The starting design was a minibinder of 67 residues, folded into four helices and set against the VirK protein from Ralstonia. Every structure and binding outcome here came from computation, and none from measurement.

The target sequence was: MSTHHAFRSLQPALRTALMCAALTALTTAPQLAQAQVAPRLAVSHYDVLRTELFSGIPVTAVFSPSQCPNGQGAGAKAAAPVVHGGFAVRDFLEVEGSNIGFSNQHLTLRPDGTPVLELAQYRVTPDDKATVTVSFLSPLTYQAVSAPQTFQCAIGAGLDFSIGLAGLLRR

The binder began as: MSMAVKYLKDQLPDAYDEVLKKYPNLSDEQVLVILTAVKKVKKMGPDNLTDEEREAVKRQILDTVNE

On the binder's first helix, Tyr7 lay against the target's Thr51, Phe54 and Ser55. On its third, Val33 and Thr36 covered target Val43, and Lys40 formed a salt bridge with target Asp47. Binder Met44, Leu49, Glu53 and Val57 gathered around target Leu41. Each step mutated the best binder so far, which we will call the parent, and was judged against it.

The first step was Glu29Asp, shortening a third-helix acid that had no stable contact with the target. In terms of predicted binding, it was neither a gain nor a loss. The pose moved, but the aspartate found no partner either, so the parent stayed.

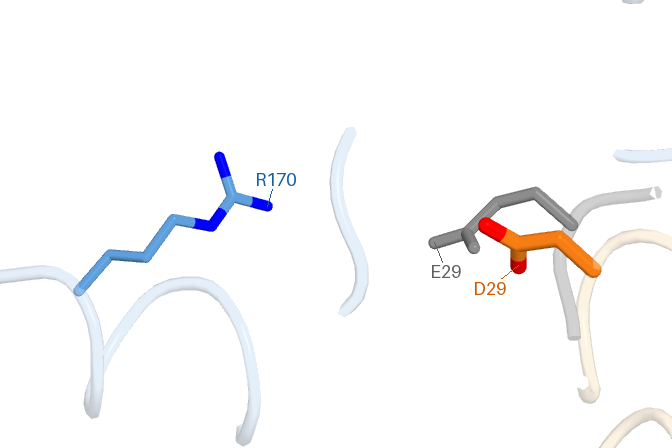
Glu29Asp is shown near target Arg170, with the old side chain in gray, the new one in orange and the target in blue. Dashes in these pictures mark polar contacts in a single prediction; the description keeps to bonds found in a majority of the models.

Next came Glu55Asp on the fourth helix, where the glutamate rested against target Gln31. Carrying it, the binder was predicted to bind like the parent, and the mutation was left behind. That contact disappeared, as did the one between binder Leu49 and target Leu41, suggesting that neither was decisive in this design.

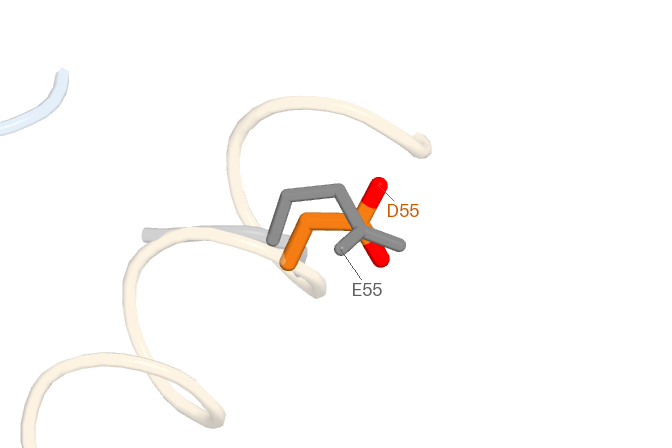
Glu55Asp is shown with the old binder overlaid on the new pose and no target residue close enough to draw.

Ala4Ile enlarged a first-helix residue that touched target Glu52. Relative to the parent, this variant was expected to bind better. The binder shifted, and the isoleucine settled against target Ser55 and Ile57. A larger nonpolar side chain probably covered this patch more fully than a methyl group could. The variant became the parent.

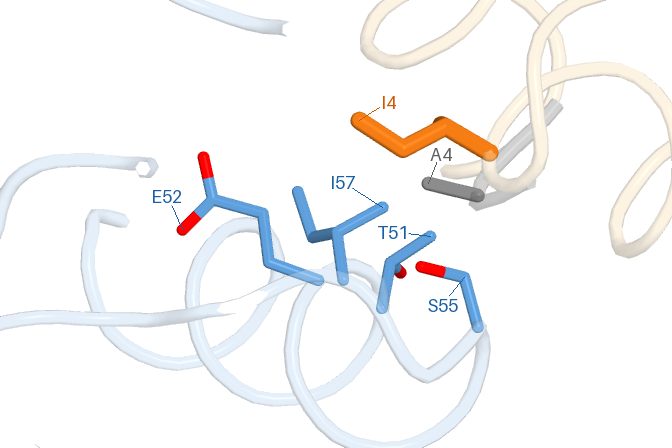
Ala4Ile is overlaid in the new pose among target Thr51, Glu52, Ser55 and Ile57.

Pro46Ala replaced a loop proline that made no lasting target contact. With the parent as the baseline, computed affinity held level. The alanine also stayed unengaged despite a shift in pose, so proline's rigidity seemed to matter little here. The parent was retained.

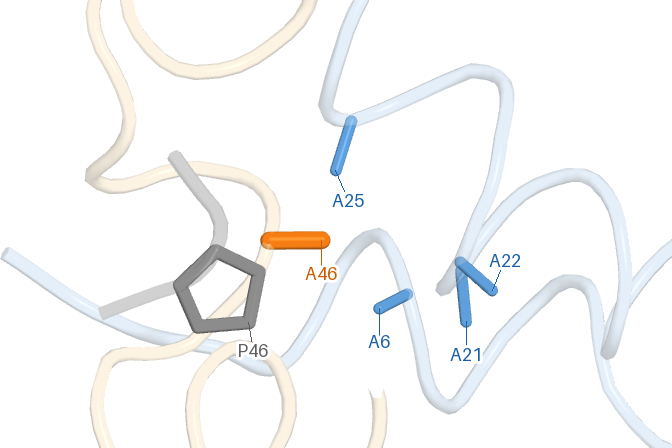
Pro46Ala is shown with target Ala6, Ala21, Ala22 and Ala25.

Arg54Lys exchanged one positive side chain for another on the fourth helix, where the arginine had no settled partner on the target. The predicted comparison with the parent was a tie. The pose changed, but lysine was no more involved than arginine, and it was not kept.

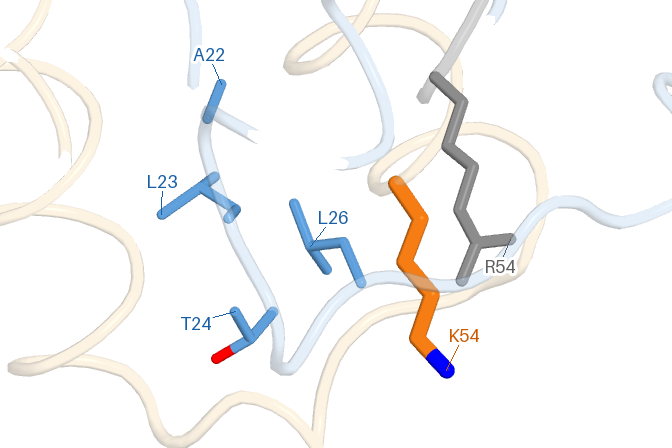
Arg54Lys is shown with target Ala22, Leu23, Thr24 and Leu26.

The following step combined Tyr23Phe in a loop with Arg54Trp and Ala56Val on the fourth helix. In this parent, none of the three old residues consistently touched the target. For modelled binding, the set was neither an advance nor a setback, and it was dropped. Val56 reached target Ala38 and Leu41 in a shifted pose, while both new aromatic rings stayed unengaged. Extra nonpolar surface was apparently not enough in itself.

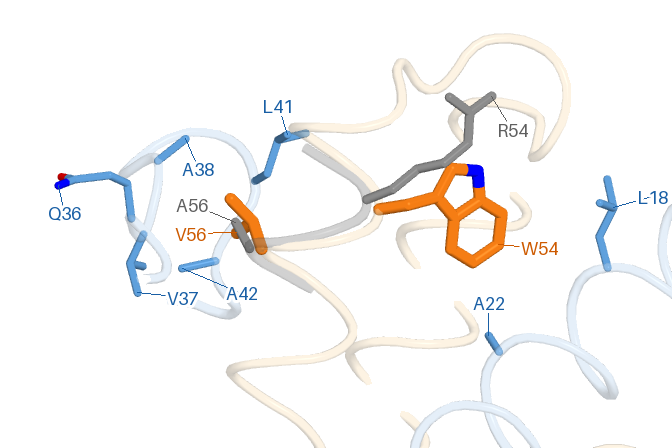
Ala56Val and Arg54Trp are overlaid in the new pose, with target residues including Leu18, Ala22, Ala38 and Leu41.

Met44Ile changed a third-helix residue that leaned on target Leu41. With this mutation, the binder was predicted to bind better than the parent, and it took the parent's place. Isoleucine touched both Arg40 and Leu41 of the target. As the pose adjusted, binder Glu29 met target Leu169, while binder Lys43 lost a salt bridge to target Glu96. Replacing the long, flexible methionine with something more compact may have let the helix seat more comfortably.

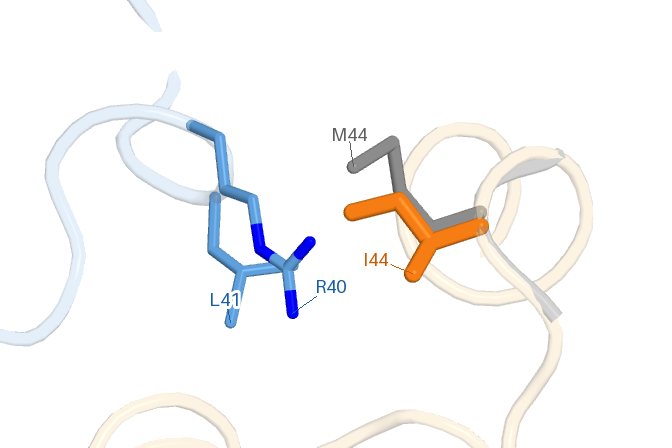
Met44Ile is overlaid in the new pose beside target Arg40 and Leu41.

Asp14Thr removed a charge from the second helix. The aspartate had paired with target Arg15 in the starting design, but had no regular partner in this parent. The variant was expected to bind about the same. Threonine made no stable contact, and the shifted binder lost the contact between its Glu29 and target Leu169 at no evident cost. The parent stood.

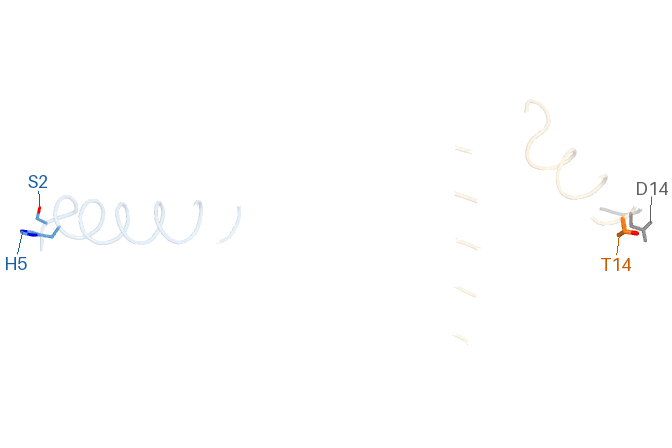
Asp14Thr is shown with target Ser2 and His5.

Then came Leu8Ala, Lys58Gln and Gln60Val together. On the first helix, Leu8 sat against target Thr51. On the fourth, Lys58 was unengaged and Gln60 grazed target Leu41, Ala42 and Val43. Against the parent's baseline, predicted affinity fell sharply, and the set was discarded. Ala8 no longer reached the target, Gln58 stayed free of it, and Val60 only brushed target Val43. The pose rearranged, with target Thr51 losing binder Tyr7 and meeting binder Leu35 and Thr36 instead. Losing leucine's bulk or glutamine's hydrogen-bonding amide could have been responsible, but no variant separated the three mutations.

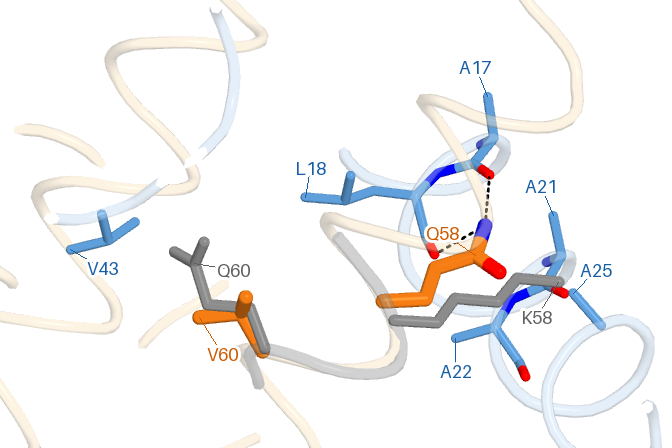
Gln60Val and Lys58Gln are overlaid in the new pose, with target residues including Leu18, Ala22, Ala25 and Val43.

Thr64Leu put a larger, nonpolar side chain at a fourth-helix position with no persistent target contact. Variant and parent came out even in predicted binding. The leucine found nothing to hold, and the shifted pose parted binder Leu32 from target Val48 and binder Lys40 from target Leu41. The threonine stayed.

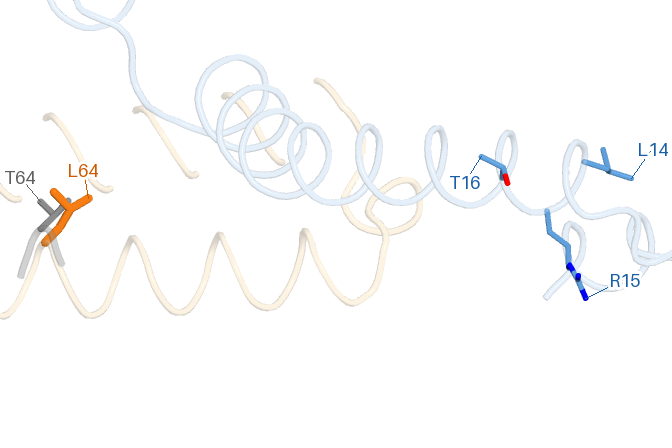
Thr64Leu is shown with target Leu14, Arg15 and Thr16.

Another step joined Glu29Asp, Thr36Ile and Glu67Ala. On the third helix, Glu29 now touched target Leu169 and formed a salt bridge with target Arg170, while Thr36 lay on target Val43 and Asp47. Glu67, at the binder's tail, had no stable contact. In terms of predicted binding, the combination improved on the parent, and all three mutations were carried forward.

In the new pose, Asp29 met target Leu165, Ile36 added target Val48 to the threonine's contacts, and Ala67 skimmed target Leu168. Among other changes, binder Val33 reached target Leu168 and binder Lys43 regained its bridge to target Glu96. Trading threonine's hydroxyl for hydrocarbon beside two valines was a plausible source of the gain. Still, Thr36Ile was never tried alone, and Glu29Asp had been neutral only in a different parent, so the credit belonged to the group.

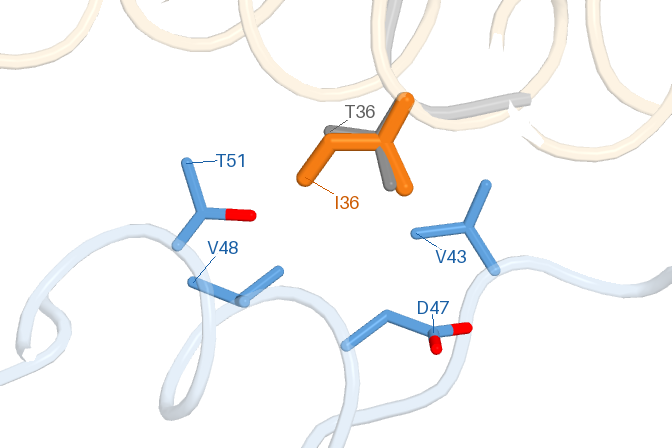
Thr36Ile is overlaid in the new pose among target Val43, Asp47, Val48 and Thr51.

Leu8Tyr, Ala37Asp and Leu62Pro followed as a set. Leu8 still rested on target Thr51, Ala37 on the third helix lightly touched target Val43, and Leu62 on the fourth had no steady partner. Carrying these mutations, the binder was predicted to bind far worse than the parent, which was retained. The variant could not be placed reliably on the target, so there were no new contacts to interpret. Tyrosine might have crowded the first helix, aspartate might have put a charge against nonpolar surface, and proline might have broken the fourth helix, but their shares were unknown.

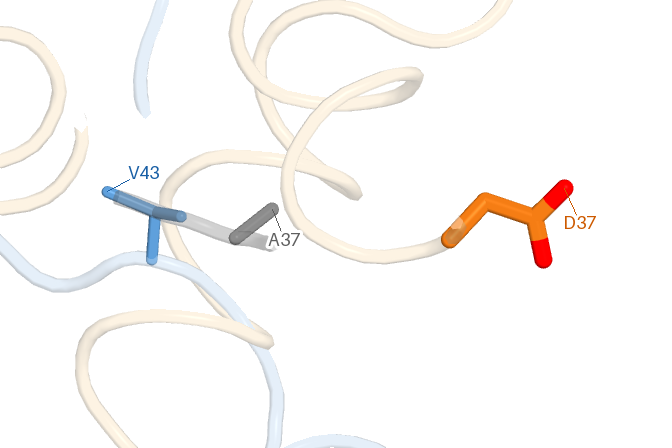
Ala37Asp is shown beside target Val43, with the variant laid onto the earlier design's pose.

Ile44Ala trimmed a side chain that, in this parent, lay against target Leu41. The variant was expected to bind much as the parent did, and it was not adopted. The pose shifted, and alanine only grazed target Arg40 and Leu41. Bulk therefore seemed dispensable here, and the earlier gain may have owed more to removing methionine than to isoleucine's own packing.

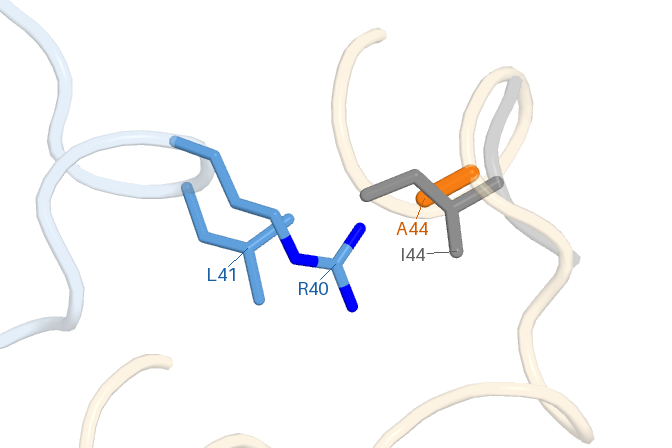
Ile44Ala is overlaid in the new pose beside target Arg40 and Leu41.

Ile44Pro replaced the same neighbor of target Leu41. With the parent as the baseline, it lowered computed affinity greatly and was rejected. Proline made no stable target contact. Binder Leu49 and Glu53 came away from target Leu41, although binder Val41 moved onto it, and the bridge from binder Lys43 to target Glu96 was lost. Since alanine had been tolerated, the likely cause lay in the backbone: proline lacks the amide hydrogen used in helical bonding and may have distorted this end of the helix.

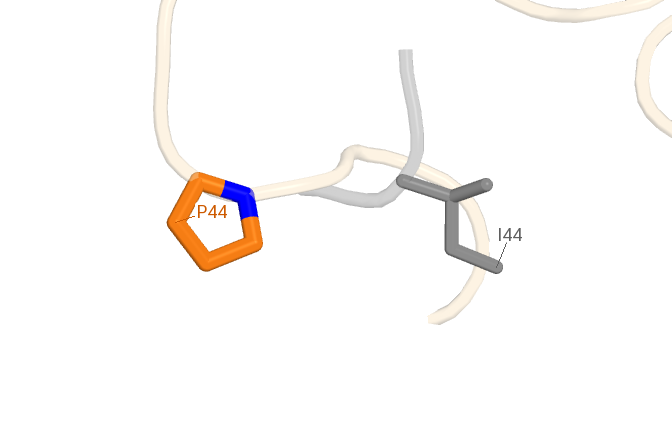
Ile44Pro is overlaid in the new pose, with no target residue near enough to draw.

Ala67Ser added a hydroxyl to the tail residue that skimmed target Leu168. The predicted contest with the parent was a draw, so alanine remained. Serine lost that light touch, while binder Glu53 met target Ala38 in a shifted pose. The tail's contact probably contributed little.

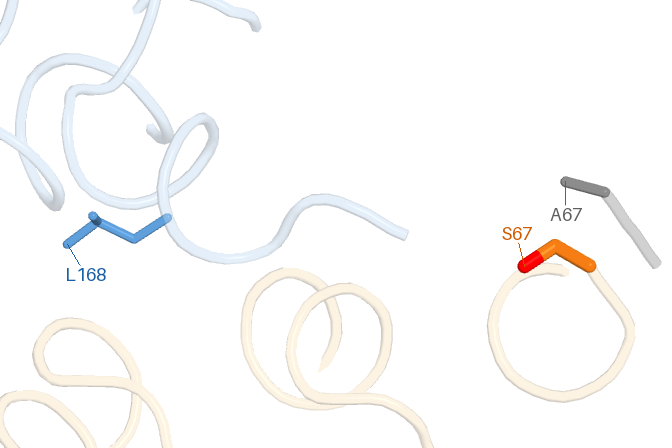
Ala67Ser is shown with target Leu168.

Leu62Met changed a fourth-helix leucine that had no lasting contact with the target. In modelled binding, it brought neither gain nor loss, and it was set aside. The pose moved, but methionine was equally unengaged, consistent with a mild exchange outside the interface.

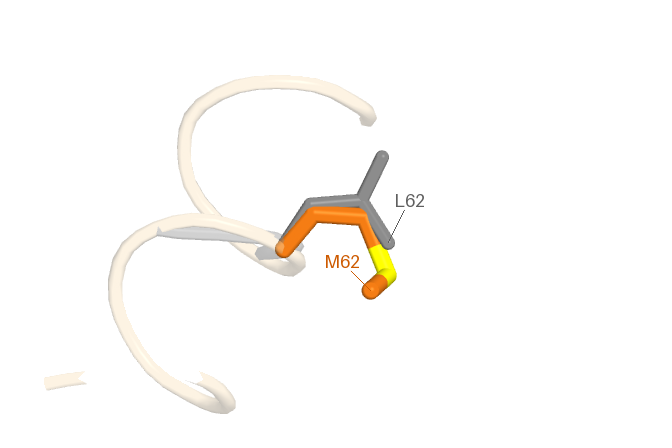
Leu62Met is overlaid in the new pose, with no target residue within drawing range.

Leu62Ala cut that same uninvolved leucine back to a methyl group. With it, the binder was predicted to bind like the parent, which again stayed. Alanine made no stable contact in the shifted pose, suggesting that side-chain size here mattered little to binding.

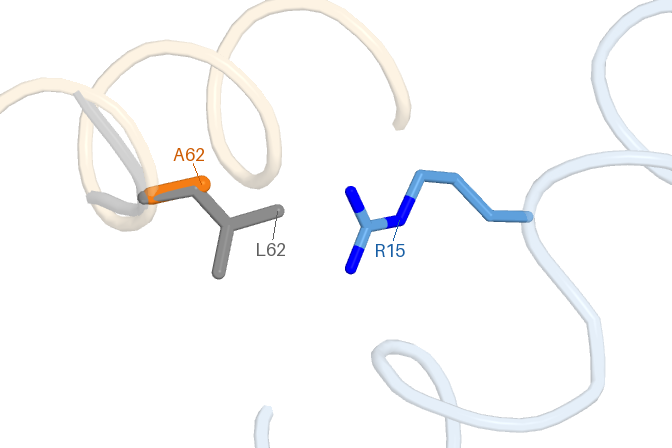
Leu62Ala is overlaid in the new pose with target Arg15.

The best design overall thus carried Ala4Ile, Glu29Asp, Thr36Ile, Met44Ile and Glu67Ala. It was predicted to bind far better than the start, with a confidently modelled interface.

Its sequence was: MSMIVKYLKDQLPDAYDEVLKKYPNLSDDQVLVILIAVKKVKKIGPDNLTDEEREAVKRQILDTVNA

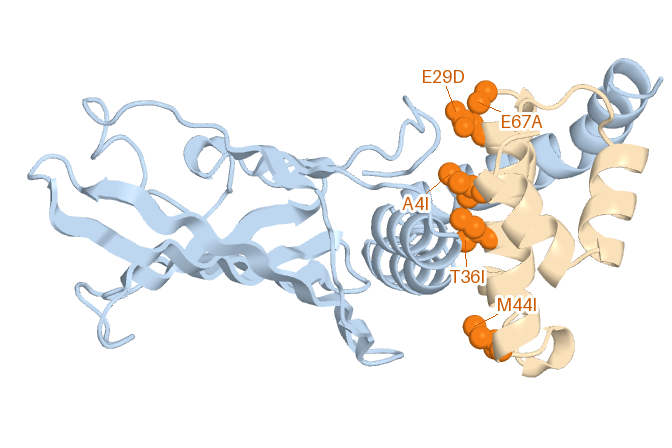
The whole final complex is shown with the target in pale blue, the binder in pale orange and the side chains that differ from the start as orange spheres.

So what did this target want from a binder? The predictions favored nonpolar cover from the first helix over the target's stretch from Thr51 to Ile57, with isoleucine preferred to alanine at binder position 4, alongside Met3, Tyr7 and Leu8. On the third helix, the favored design set Val33 and Ile36 against target Val43, extending respectively to target Leu168 and Leu169 and to target Val48, while binder Asp29 and Leu32 met target Leu165. The support for Ile36 and Asp29 came only from a combined step. Around target Leu41, the design placed Leu49, Glu53, Val57 and a compact residue at position 44, where isoleucine and alanine served about equally.

Polar contacts completed the favored interface. Positive side chains at binder positions 40 and 43 paired with target Asp47 and Glu96, and binder Lys40 and Gln60 hydrogen-bonded to the backbone of target Ala42 and Val43, respectively. Single mutations at unengaged positions offered no predicted benefit. The predictions argued strongly against proline at position 44, and against the combinations that replaced Leu8 while either removing Gln60 or adding an acid at position 37 and a proline in the fourth helix.